# Shaping a nanobody against a DUF6898 protein

The target is a DUF6898 domain-containing protein from Alphaproteobacteria.

Target sequence: MDKRSVIVEFHSVGSYVKVSAIDSESLVEVSIVGDPAAGEAALQRAAVRKLEYVLQQRKPAAPAARPRGGLVV

Starting nanobody, numbered sequentially along its chain: QVQLVESGGALVQPGGSLRLSCAASGFTVRSYLMRWYRQAPGKEREWVATIGANNGNTAYEDSVKGRFTISRDDARNTVYLQMNSLKPEDTAVYYCAKMNSSYRYGFSSASWGQGTQVTVSS

Computed backbone of the complex, before any changes:
Amino acid sequence: MDKRSVIVEFHSVGSYVKVSAIDSESLVEVSIVGDPAAGEAALQRAAVRKLEYVLQQRKPAAPAARPRGGLVV
Amino acid sequence: QVQLVESGGALVQPGGSLRLSCAASGFTVRSYLMRWYRQAPGKEREWVATIGANNGNTAYEDSVKGRFTISRDDARNTVYLQMNSLKPEDTAVYYCAKMNSSYRYGFSSASWGQGTQVTVSS
């Protein structure tokens, strides 16, 4: 996880926000749905923690052509 | 200074092929997540394809899978989009994007190129 770049994206979904965290190498992606009132920093931390958990649980044998929206959560 | 210059857009007939190029300067494309987006008139910019840092994993939006291929030439510091079996609905300005990331301090942003026009019409 160290030195790895993570992309965080915010998308409005009605009155909520969808926050995606994407690992730049594996392209594993997770998302959370949150209340905008919680603040972007808190939502980003939650999404990144979810991504870190998923990356720690994943087997390394992923196909070369990859998963988009890697949703093994 | 980060710069992205897209090229290769053209007018083509349905079923045709084009290869777009994104020449980058000011950073090493291999080290970053790079994406292609497109924007048709009156529509929001939409994601098309992604190539990951280092090992070059790829991902595609459903409507272009099997027709488009994103690739990277590290020696030329250039990202490509090979577009085959083009359809009128692929008509758009195509943008290359360097995805910036910093989960420690805030939100990622992107650096964009100026775009290259692809027009598919019979």

All structures and binding changes here are computed predictions, not measurements.

## CDR2 and CDR3 along the target's strands and loops

Gain, loss or no change from the nanobody mutations T58→N/S108→T?

A predicted loss. T58 only grazes the target, while S108 lies against target I7 and hydrogen-bonds to the backbone of target V8. Threonine's extra methyl might crowd that strand, but the variant cannot be placed reliably, and either mutation could be responsible. The starting sequence remains the working design.

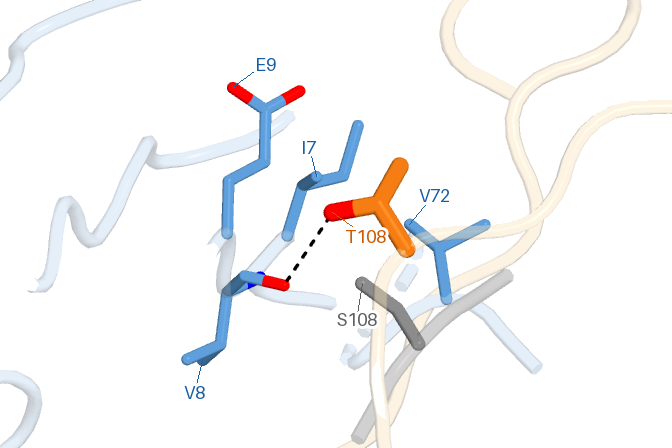
S108→T near target I7, V8 and E9, with the old side chain gray, the new one orange and target residues blue. The close-ups each come from a single predicted structure, whose polar contacts are dashed; a bond that most other predictions lack is treated as absent in the text.

What happens to binding in the N54→R/N57→R variant?

It is predicted to go down. Both asparagines hydrogen-bond to target E25, and N57 also touches target L27. Arginine seems a natural partner for glutamate, yet no dependable complex emerges. Perhaps fit matters more here than added positive charge.

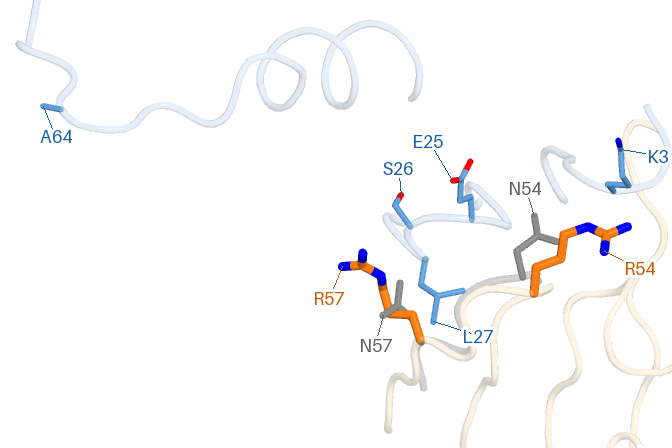
N54→R/N57→R near target E25, S26 and L27.

Does A53→P/Y103→S improve binding, or is it a liability?

It's a predicted liability. A53 shares a backbone hydrogen bond with target S24, which proline could disturb, and serine lacks the ring that Y103 sets against target V6 and V48. The variant's placement is uncertain, so both explanations are tentative.

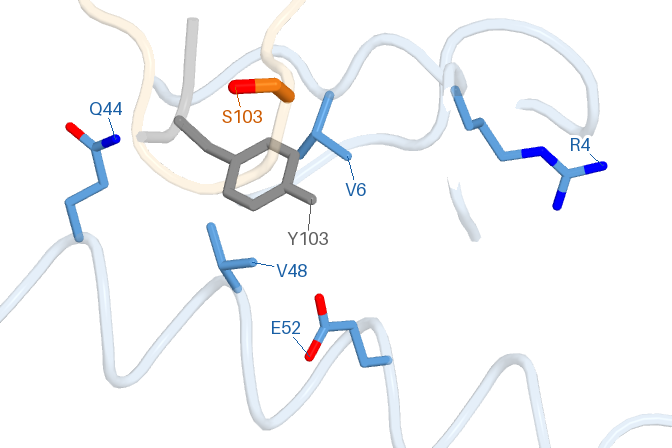
Y103→S, overlaid on the earlier pose, near target V6, Q44 and V48.

Is the Y103→T variant predicted to be the better binder here?

No, predicted comparable. Y103 touches target V6 and V48 and bonds through its backbone to target Q44, whereas T103 makes no lasting contact and the nanobody shifts position. The tyrosine ring may be dispensable, but the working design stays unchanged.

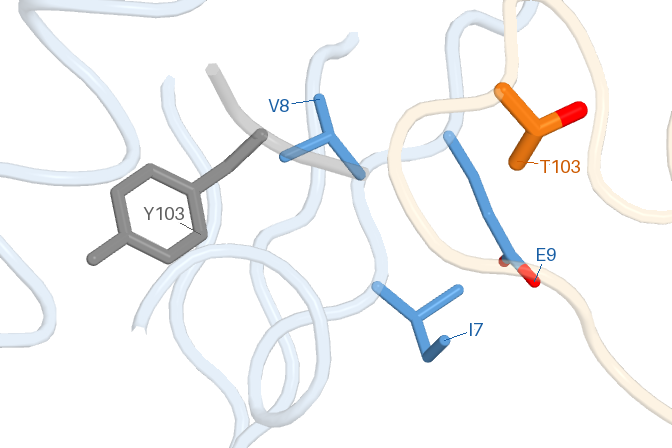
Y103→T, with the old binder overlaid on the new pose, near target I7, V8 and E9.

What verdict would you give S101→P/S102→F for binding the target?

Favourable; predicted binding goes up. Position 101 trades contact with target V6 for S5 while keeping I7. Where S102 hardly reached the target, F102 pairs its backbone with target V6 and rests against V8 and Q44. The ring plausibly fills space between strand and helix while proline stiffens the loop, though this trial cannot divide the credit. Both mutations enter the working design.

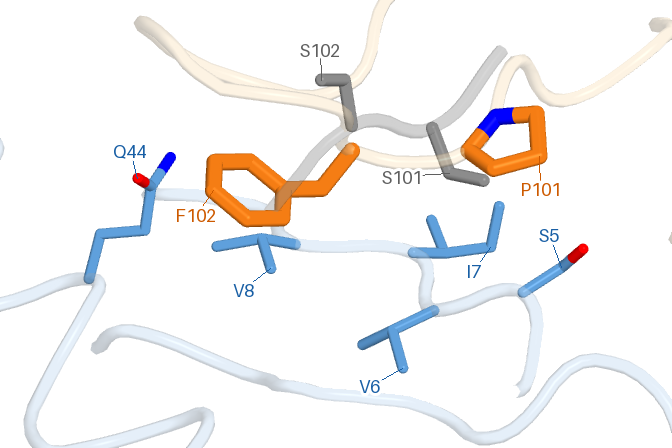
S101→P/S102→F near target S5, V6, I7, V8 and Q44.

Gain, loss or no change from F107→P?

A predicted gain. F107 leans on target F10, while P107 reaches both F10 and V8, although binder P101 loses contact with target I7. Proline's compact ring may fit this hydrophobic strand more closely and steady CDR3. P107 is carried forward.

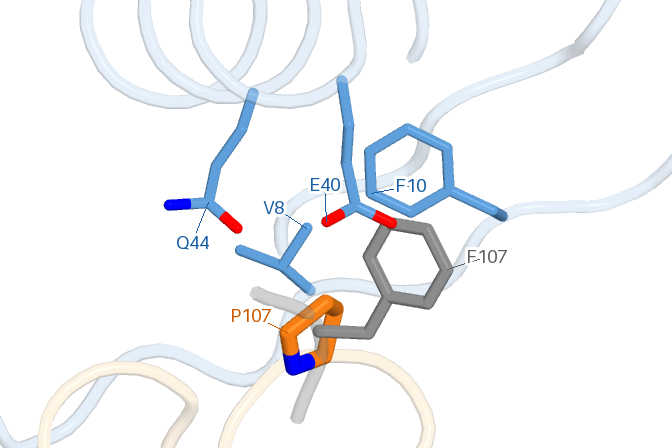
F107→P near target V8, F10, E40 and Q44.

## Around target E9 and the S24–L27 segment

What happens to binding with L33→I/P101→M?

It is predicted to fall sharply. L33 nestles against target S24 and L27, and P101 against target S5, but the variant finds no convincing placement. Isoleucine's branching near the backbone could spoil the fit, or losing proline could loosen CDR3. Neither mutation is kept.

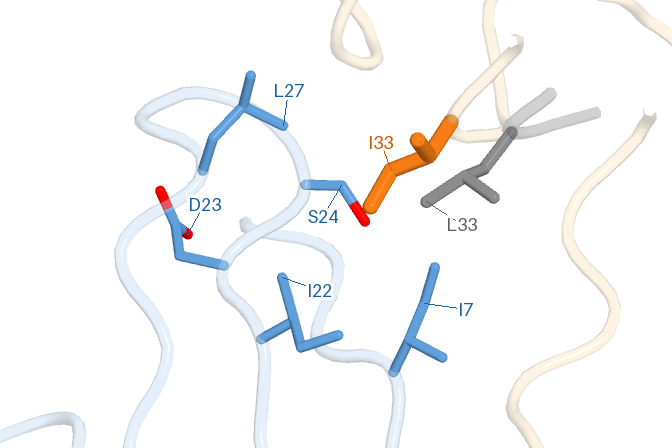
L33→I near target I7, I22, S24 and L27.

Does R35→E/N55→D improve binding, or is it a liability?

It's a severe predicted liability. R35 forms a salt bridge with target E9, and N55 sits at the fringe of target E25. Each mutation puts a negative charge near a glutamate, so repulsion is a reasonable guess, though the variant's contacts are unresolved.

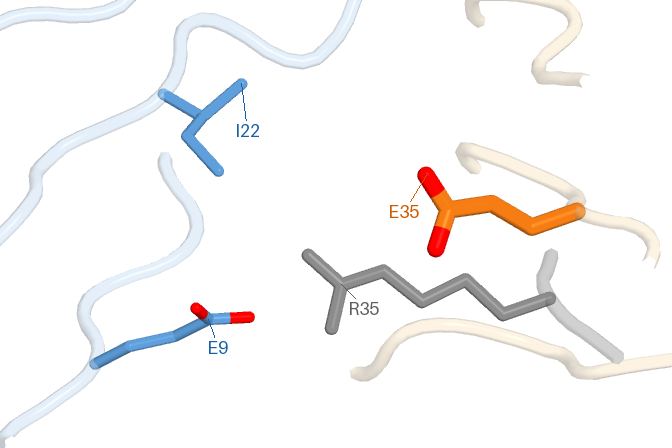
R35→E near target E9 and I22.

Is R35→N/T50→Y predicted to give the better binder?

No, predicted far worse, with no trustworthy bound arrangement. Neutral asparagine cannot replace the salt bridge to target E9, and tyrosine may be too large where T50 meets target L27. Losing R35 could be costly even without charge reversal, but this trial does not isolate it.

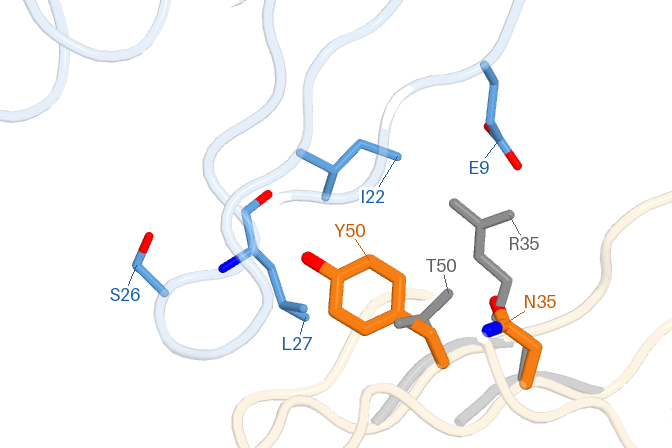
R35→N/T50→Y, overlaid on the earlier pose, near target E9, I22 and L27.

What verdict would you give N57→L/P107→Y?

Strongly unfavourable; predicted binding drops steeply. L57 touches target S26 and L27 but gives up the hydrogen bond to the E25 backbone. Y107 merely brushes target F10 and Q44, where proline sat against V8 and F10. Binder S108 also loses its backbone pairing with target V8, suggesting a displaced loop. A hydrogen bond gained between binder N54 and target E25 apparently cannot compensate.

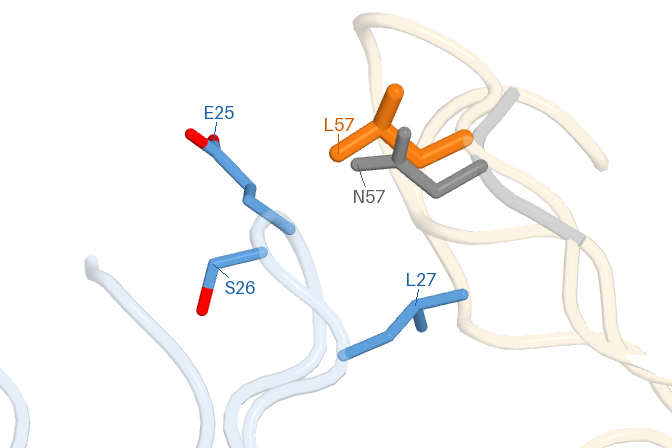
N57→L near target E25, S26 and L27.

Is N54→M likely to hurt the interaction with the target?

Yes, it is predicted to hurt badly, so N54 stays. Both side chains lie against target E25, so the contacts alone do not explain the drop. N54 hydrogen-bonds to E25 in some other modelled complexes, hinting that this site prefers a short polar group.

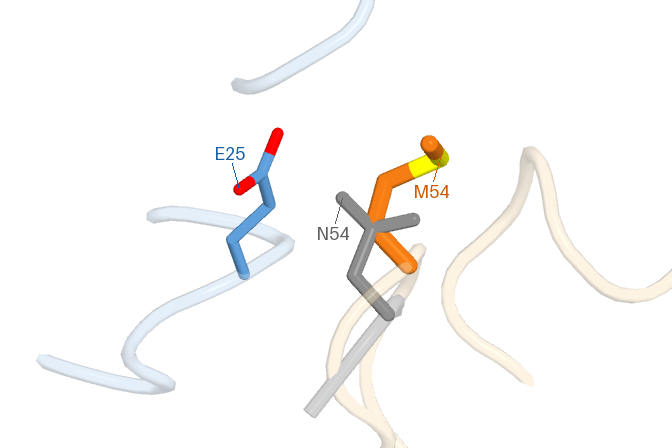
N54→M near target E25.

## The target's helix and neighbouring strands and loops

Gain, loss or no change from Y103→T/S109→T?

A predicted gain. In the working design Y103 rests on target R4; T103 instead makes a backbone hydrogen bond to target Q44. Position 109 has no consistent contact before or after, but its neighbour S108 gains packing against target V8. Y103→T alone was neutral earlier, so the benefit may come from the remodelled CDR3 around it, from T109, or from both. Both mutations join the working design.

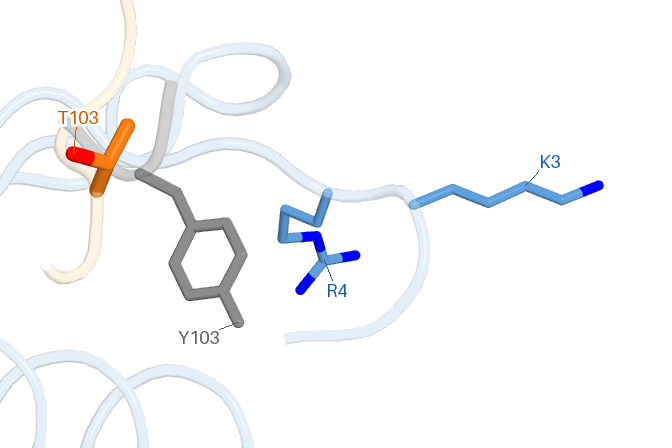
Y103→T near target K3 and R4.

What happens to binding in the A53→Y/F102→L variant?

It is predicted to go far down. Both positions keep their backbone hydrogen bonds, and Y53 adds contact with target E25. However, L102 packs only against target Q44, whereas F102 also covered V6, V8 and V48. Binder N54, T103 and P107 lose contacts with target E25, Q44 and V8, respectively. Leucine may underfill the hydrophobic patch, and tyrosine may crowd CDR2.

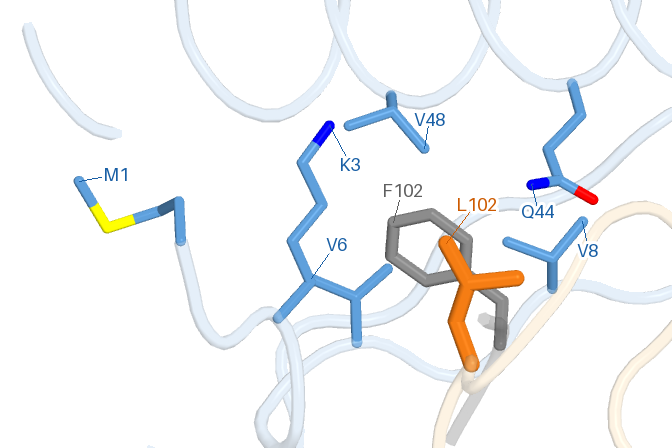
F102→L near target V6, V8, Q44 and V48.

Does A53→K/N100→M improve binding, or is it a liability?

Neither; it's predicted to be neutral. K53 preserves alanine's contacts with target S24, adds a hydrogen bond to target S5 and touches E25. Position 100 only skims target I7 either way, and binder S108 loses packing against target V8. These changes may cancel, and the pair is not adopted.

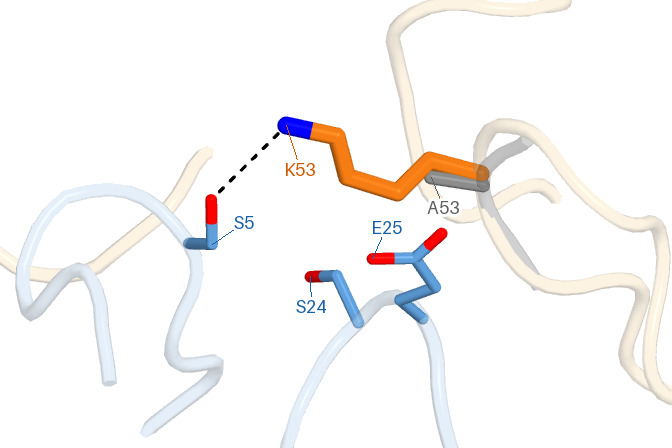
A53→K near target S5, S24 and E25.

Is the F102→Y variant predicted to be the better binder?

No, predicted comparable. Tyrosine keeps the backbone bond to target V6 and the packing against V6, V8, Q44 and V48. The aromatic ring seems to do the work, with the hydroxyl adding little. F102 stays.

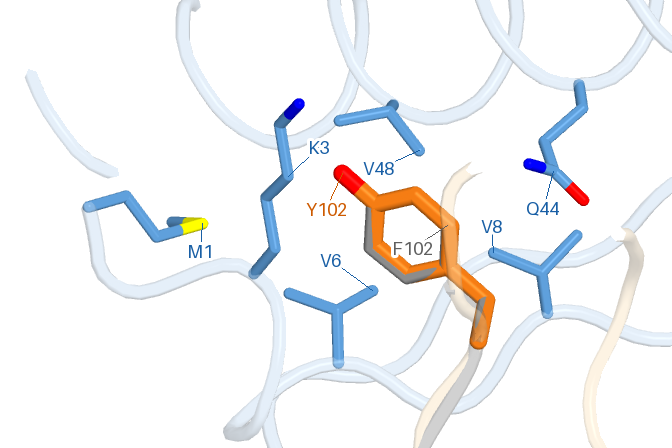
F102→Y near target V6, V8, Q44 and V48.

Is R35→N/S108→V likely to hurt the interaction?

Yes, the predicted loss is large, and no reliable complex is found. Asparagine removes the charge that pairs with target E9. S108 fits against target I7 and V8, bonding to the V8 backbone through both backbone and side chain; valine is bulkier and has no hydroxyl. Either change could account for the loss, and neither is kept.

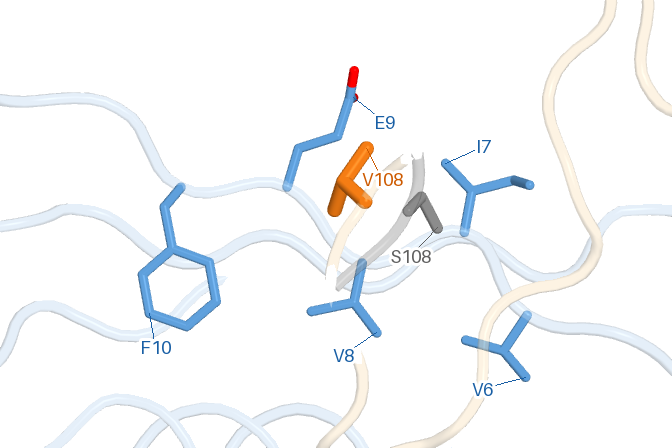
S108→V, overlaid on the earlier pose, near target I7, V8 and E9.

## The whole interface

The best design carries S101→P/S102→F/Y103→T/F107→P/S109→T, all in CDR3. It is predicted to bind far better than the starting nanobody, and its interface is modelled with confidence.

Final sequence: QVQLVESGGALVQPGGSLRLSCAASGFTVRSYLMRWYRQAPGKEREWVATIGANNGNTAYEDSVKGRFTISRDDARNTVYLQMNSLKPEDTAVYYCAKMNPFTRYGPSTASWGQGTQVTVSS

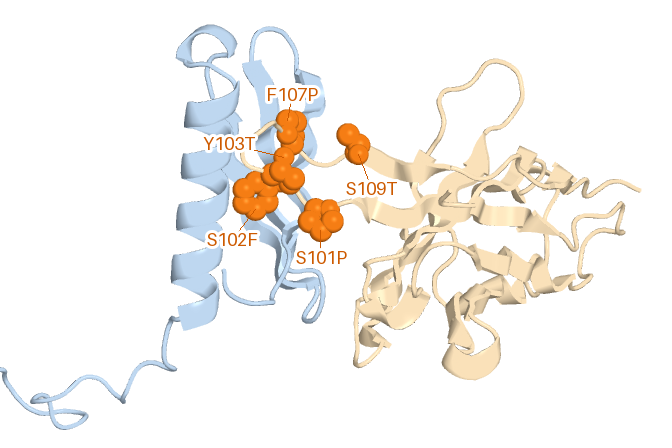
The final complex, with the target pale blue, the binder pale orange and the side chains that differ from the start as orange spheres.

The predictions favour a CDR3 that hydrogen-bonds to the backbone of the target's V6–F10 strand and covers its hydrophobic side chains. That means an aromatic residue, F or Y, at binder position 102, a compact proline at 107 and a small, hydroxyl-bearing serine at 108. Of the retained mutations, only P107 shows a benefit alone; the others arrived in pairs, and S108 was replaced only alongside other mutations.

Elsewhere, the predictions favour keeping binder R35 opposite target E9, the short polar N54 and N57 beside target E25, and L33 and T50 against target L27. Alanine suffices at binder position 53, whose backbone pairs with target S24, and lysine appears tolerated.

The clearest thing to avoid is methionine at 54. Paired mutations also argue, less directly, against removing or reversing the charge at 35, placing arginines at 54 and 57, exchanging the ring at 102 for leucine, and adding bulk at 50, 107 or 108.